Side-chain replacements in a nanobody designed against a Campylobacter protein

The target was the GTP cyclohydrolase 1 type 2 homolog from Campylobacter.

Target sequence: MKTGEIYEILNATAPFCDAEAWDNSGLMLGNLDDEISKIYLSLDVTSELVREAEADSLFVVHHPLIFSPLKSLDPRLYPANLIYDMIRKNISLIAMHTNFDKHVLNGFVAREILKFEITDEREFLVFMRADLSFEALCAQIKRKLGIEHLRAVKTKNFIRNIALCTGSGSELNQSLGVDCFITGDIKYHAALQNLENGVSLIDINHFESERYFGRALAPFLQKSEIEVIISEQKNPFTYY

Starting nanobody, numbered sequentially along the chain: EVQLVESGGGLVQAGGSLRLSCVASGITLEDDLLAWYRQPPGNERDWVATIVDDITVYADSVKGRFTVSRDNAKNTLYLQMNSLEPEDTATYYCWDVSRGIWGQGTLVTVSS

Every structure and effect described here was predicted, and none rests on a binding measurement.

The first mutant, Val57Asp in CDR2 of the nanobody, was predicted to be very harmful. Valine had rested against the target's Phe220, and with aspartate there the nanobody could not be placed reliably. The likely reason was the cost of burying a charge beside an aromatic ring. The starting design was retained.

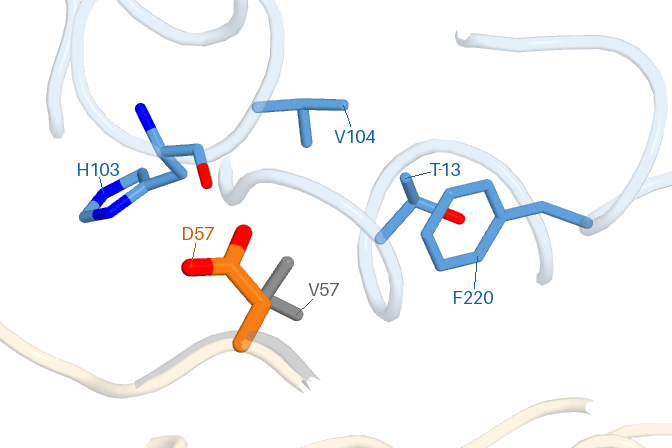
Val57Asp laid onto the earlier design's pose, with the old side chain in gray, the new one in orange and target residues Thr13, His103, Val104 and Phe220 in blue. Only one of the repeated predictions is pictured each time, with dashes for its possible hydrogen bonds; a bond that most other predictions lack is treated as absent in the text.

Ile55Val, also in CDR2, came out far behind the starting design in the prediction. Isoleucine had lain against Pro219 and Phe220 of the target, whereas the mutant gave no dependable complex. Valine is only one carbon smaller, which suggested that this site needed reach as well as hydrophobicity.

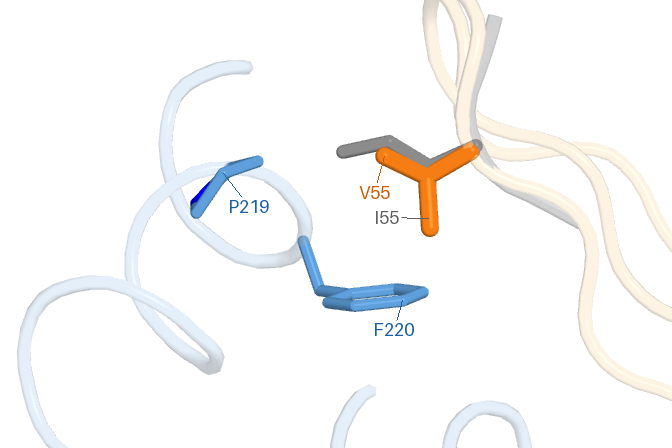
Ile55Val laid onto the earlier design's pose, beside target Pro219 and Phe220.

Asp53Phe in CDR2 was predicted to be harmless but no improvement, and was not kept. Aspartate had hydrogen bonded to target Gln222, while phenylalanine leaned on both Gln222 and Pro219. Elsewhere, nanobody Leu33 gained contact with target Ile9, but Asp31 lost its packing and salt bridge with target Lys223, and Trp47 lost its hydrogen bond to the target's Ala12 backbone. The gains and losses may have cancelled.

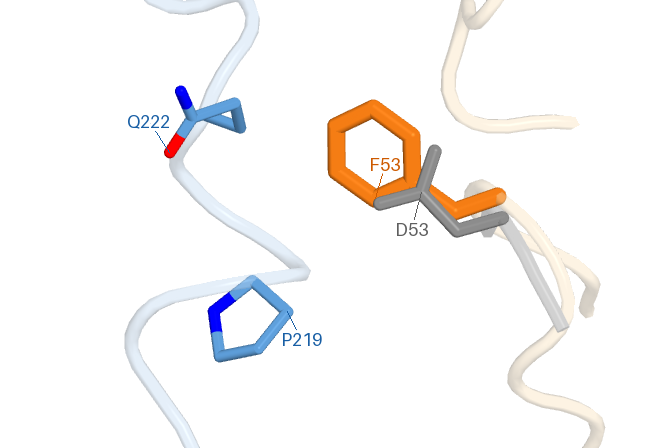
Asp53Phe with target Pro219 and Gln222.

Asp31Lys in CDR1 came out about level with the starting design in the prediction, so aspartate stayed. It had sat against target Lys223, forming a salt bridge and a hydrogen bond through its own backbone, while the new lysine only grazed that residue. Since reversing the charge cost so little, the salt bridge was probably not essential.

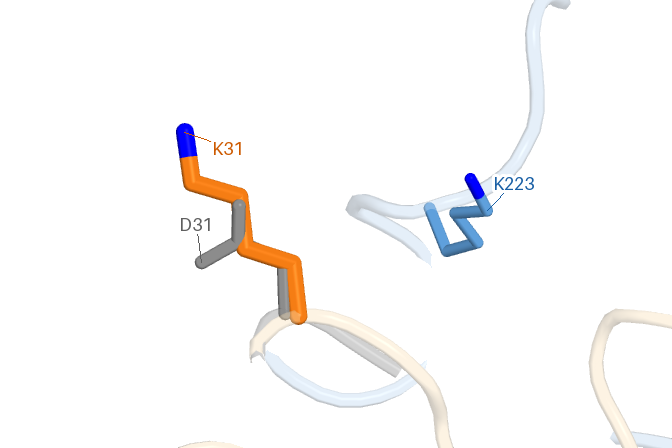
Asp31Lys with target Lys223.

Tyr58Arg in CDR2 was computed to be favorable, and this mutant became the best design so far. Both tyrosine and arginine made only glancing contact with target His103, so the contacts did not explain the gain.

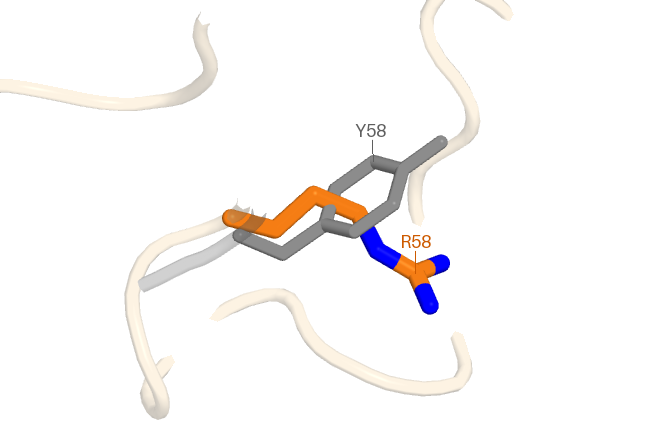
Tyr58Arg, with no target residue close enough to be drawn.

Leu33Trp in CDR1, added on top of Tyr58Arg, was predicted to be very harmful. Leucine had nestled against the target's Ile9 and Phe220, and with tryptophan no convincing binding arrangement emerged. The indole ring was probably too large for that space.

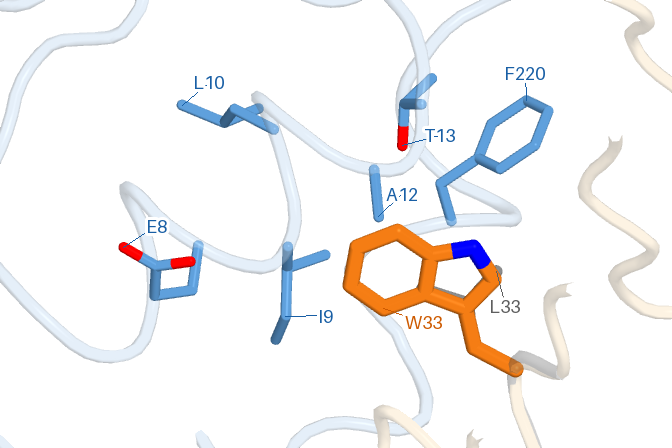
Leu33Trp laid onto the earlier design's pose, among target residues including Ile9, Ala12, Thr13 and Phe220.

Val57Thr came out far behind the best design so far in the prediction. Where valine had met target Phe220, threonine left the whole placement uncertain. The two have nearly the same shape, with a hydroxyl in place of a methyl, so polarity was the likely problem even without a charge.

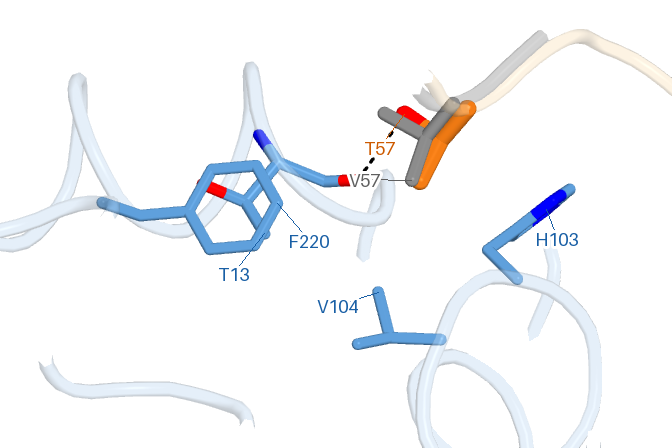
Val57Thr with target Thr13, His103, Val104 and Phe220.

Leu33Ile was computed to be strongly unfavorable. Leucine's contacts with target Ile9 and Phe220 gave way to a complex too uncertain to interpret. Isoleucine matches leucine in size but branches nearer the backbone, which suggested that the exact shape mattered here.

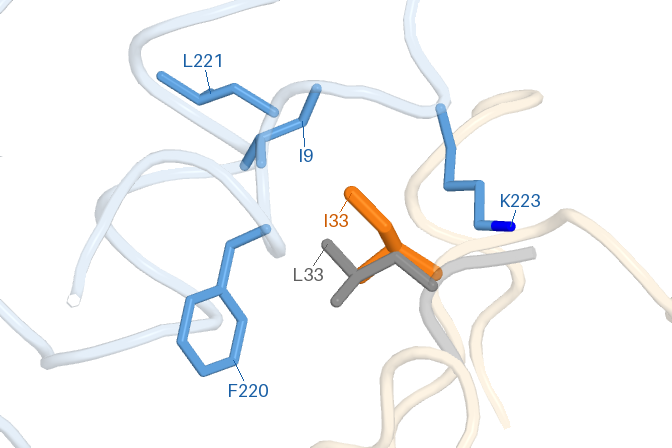
Leu33Ile with target Ile9, Phe220, Leu221 and Lys223.

Gly100Arg in CDR3 was predicted to be helpful. Glycine had made no consistent contact, whereas arginine formed a salt bridge with Glu8 on a target helix. Nanobody framework residue Asp60 also gained a hydrogen bond to the backbone of target Glu123. A long, positive side chain plausibly suited this acidic stretch of helix, which also carries Glu5. The best design so far became Tyr58Arg + Gly100Arg.

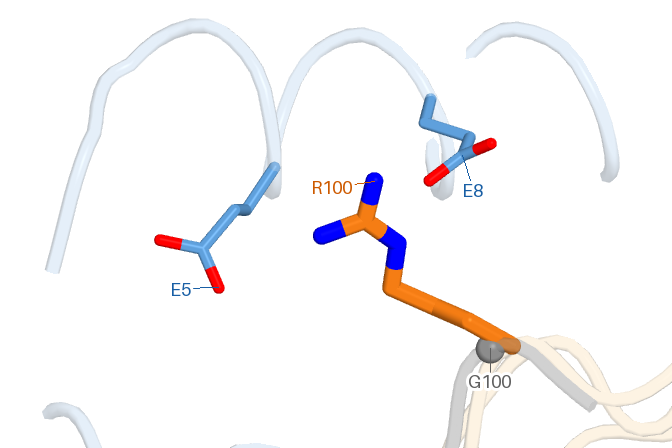
Gly100Arg with target Glu5 and Glu8.

Asp54Glu in CDR2 was computed to be neutral against that design and was not carried forward. Neither residue engaged the target in a lasting way, so lengthening the side chain while keeping its charge presumably changed little at the interface.

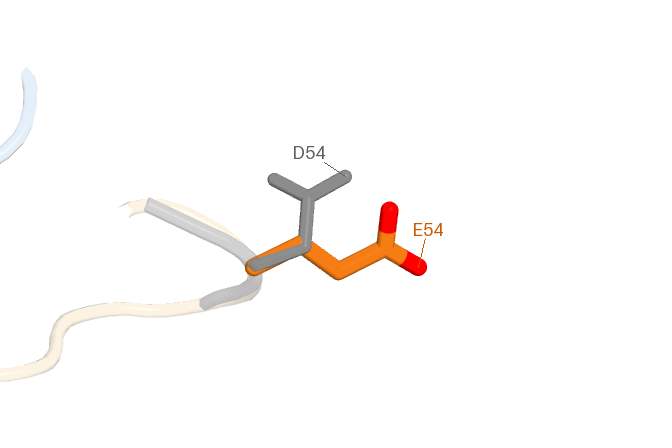
Asp54Glu, with no target residue near enough to be shown.

Asp31Val came out behind in the prediction. In this background aspartate only brushed target Lys223, as did valine, but nanobody Asp60 lost its hydrogen bond to the target's Glu123 backbone. Because lysine had been tolerated earlier, losing the negative charge seemed an insufficient explanation. A branched, nonpolar residue may have suited this loop position less well, though the local contacts did not show why.

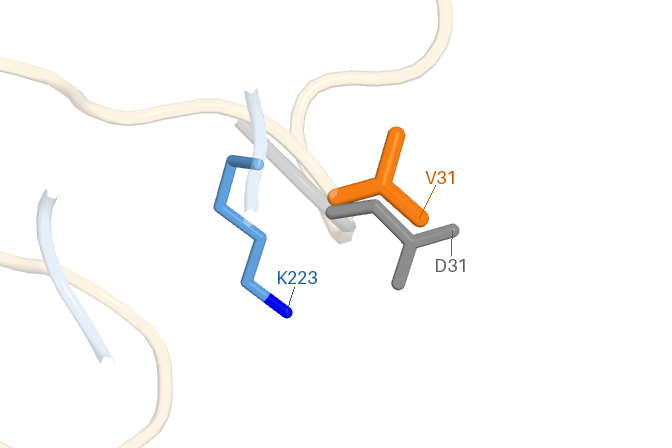
Asp31Val with target Lys223.

Ile55Gln was predicted to be very harmful. Isoleucine's close fit against target Pro219 and Phe220 was reduced to faint contact with those two and Ala216. Taken with the valine result, this suggested that the patch needed enough nonpolar bulk, which neither a shorter hydrophobic residue nor a longer polar one supplied.

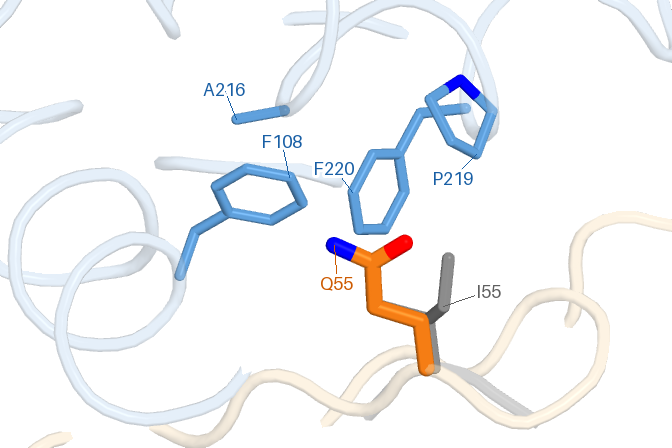
Ile55Gln with target Phe108, Ala216, Pro219 and Phe220.

Val57Ile was computed to be strongly unfavorable. Isoleucine kept the hydrophobic character that valine had presented to target Phe220, yet no trustworthy complex was obtained. With aspartate and threonine also faring badly, the site appeared to be both nonpolar and too tight for an extra carbon.

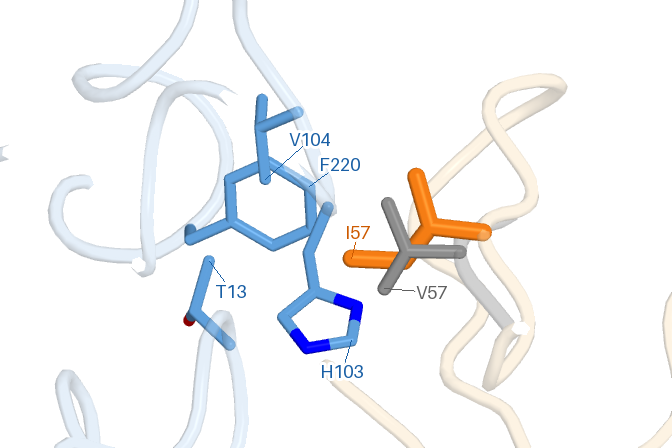
Val57Ile with target Thr13, His103, Val104 and Phe220.

Ser98Tyr in CDR3 came out far ahead in the prediction and joined the two arginines in the best design so far. Serine had scarcely reached target Lys223. Tyrosine lay against the target's Ile9, Lys223 and Ser224 and hydrogen bonded to its Phe220 backbone. The ring probably filled unused space between two target segments, with the hydroxyl well suited to anchor it.

Other nanobody contacts shifted too. Asp31 settled against target Lys223 as Val52 lost its contact there, and Arg100 gave up its salt bridge to target Glu8 and came to rest on Glu5.

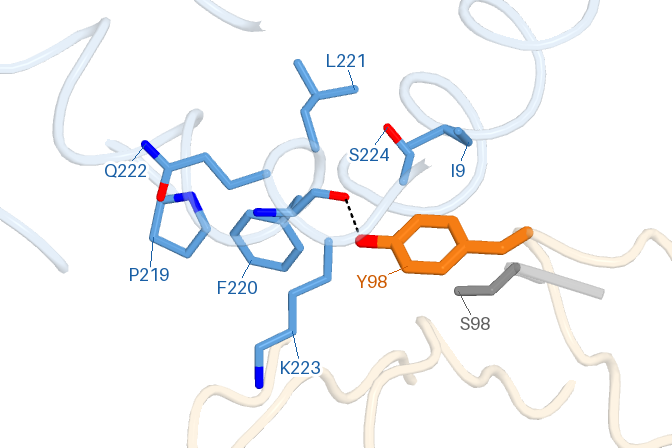
Ser98Tyr with target residues including Ile9, Phe220, Lys223 and Ser224.

Val52Pro in CDR2 was predicted to be very harmful relative to that triple mutant. Proline still met target Pro219 and Phe220 as valine had, but nanobody Asp31 lost its packing and salt bridge with target Lys223, and Leu33 parted from target Ile9. New contacts from nanobody Glu30, Val57 and Lys63 to target Lys223, Val104 and Lys102, respectively, did not compensate. Proline restricts the backbone and may have reshaped the loop enough to shift the interface.

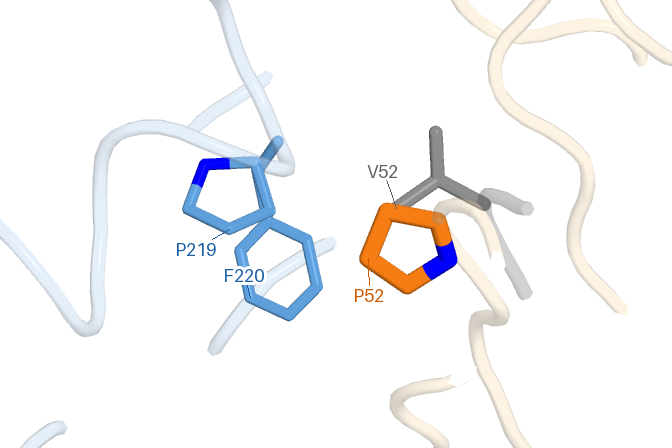
Val52Pro with target Pro219 and Phe220.

Leu33Phe came out far behind the best design so far in the prediction. Leucine had by then been resting only on target Ile9, while phenylalanine also reached Ala12, Thr13 and Phe220. Nanobody Val57 gained contact with target His103, but Thr50 lost its packing against target Ala12, and Asp60 lost its hydrogen bond to the target's Glu123 backbone. The ring may have touched more of the target at the price of wedging other parts away.

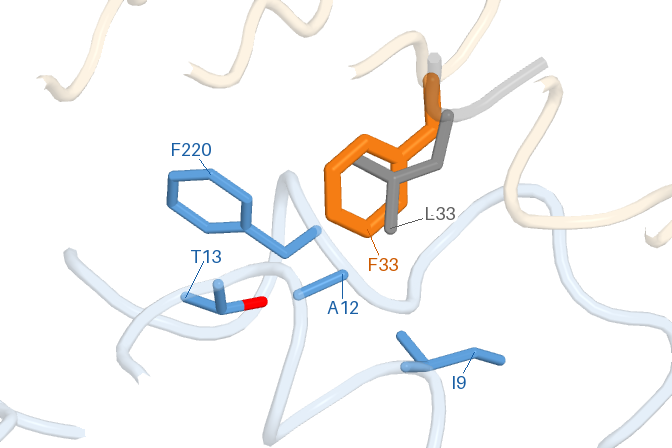
Leu33Phe with target Ile9, Ala12, Thr13 and Phe220.

Leu33Tyr was computed to be strongly unfavorable. Leucine had sat against target Ile9, and with tyrosine the nanobody had no well-defined position. As with the other aromatic residues, crowding was a likely cause, perhaps worsened by a hydroxyl in nonpolar surroundings.

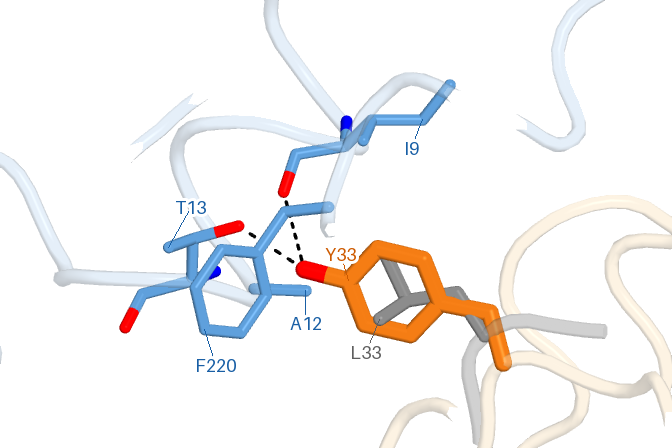
Leu33Tyr with target Ile9, Ala12, Thr13 and Phe220.

The best design overall was Tyr58Arg + Ser98Tyr + Gly100Arg. It came out far ahead of the starting design in the prediction, and its interface was modelled with confidence.

Final sequence: EVQLVESGGGLVQAGGSLRLSCVASGITLEDDLLAWYRQPPGNERDWVATIVDDITVRADSVKGRFTVSRDNAKNTLYLQMNSLEPEDTATYYCWDVYRRIWGQGTLVTVSS

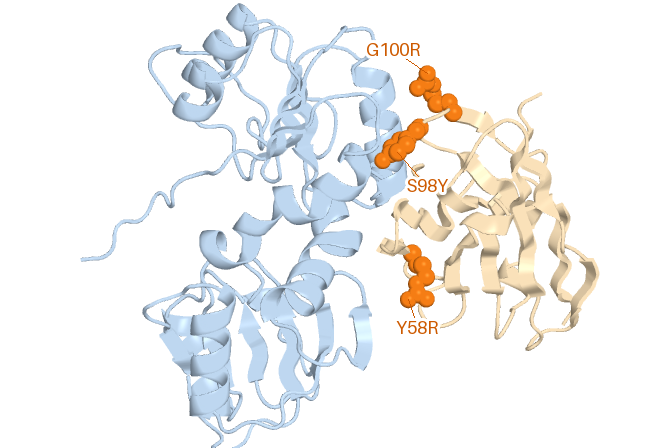
The whole final complex, with the target in pale blue, the nanobody in pale orange and the side chains from Tyr58Arg + Ser98Tyr + Gly100Arg as orange spheres.

For this target, the predictions favored a closely fitted hydrophobic center. Nanobody Val52, Ile55 and Val57 covered the target's Pro219 and Phe220 patch, while Leu33 and Val97 met the target helix bearing Ile9 and Ala12. Framework residues Trp47 and Thr50 hydrogen bonded to the target's Ala12 backbone, although they and Val97 were never varied. The gains came from around that center: a tyrosine at 98 that both packed and hydrogen bonded, an arginine at 100 that ended up in a salt bridge with target Glu5, and an arginine at 58 whose benefit remained unexplained.

The predictions argued against aromatic rings or altered branching at 33, proline at 52, a smaller or polar residue at 55, and a larger or polar one at 57. Positions 53 and 54 each tolerated the one replacement tried, and 31 accepted lysine but fared worse with valine. Overall, they favored keeping the central aliphatic side chains as they were and adding contacts from CDR3 positions where small residues had left the target nearly untouched.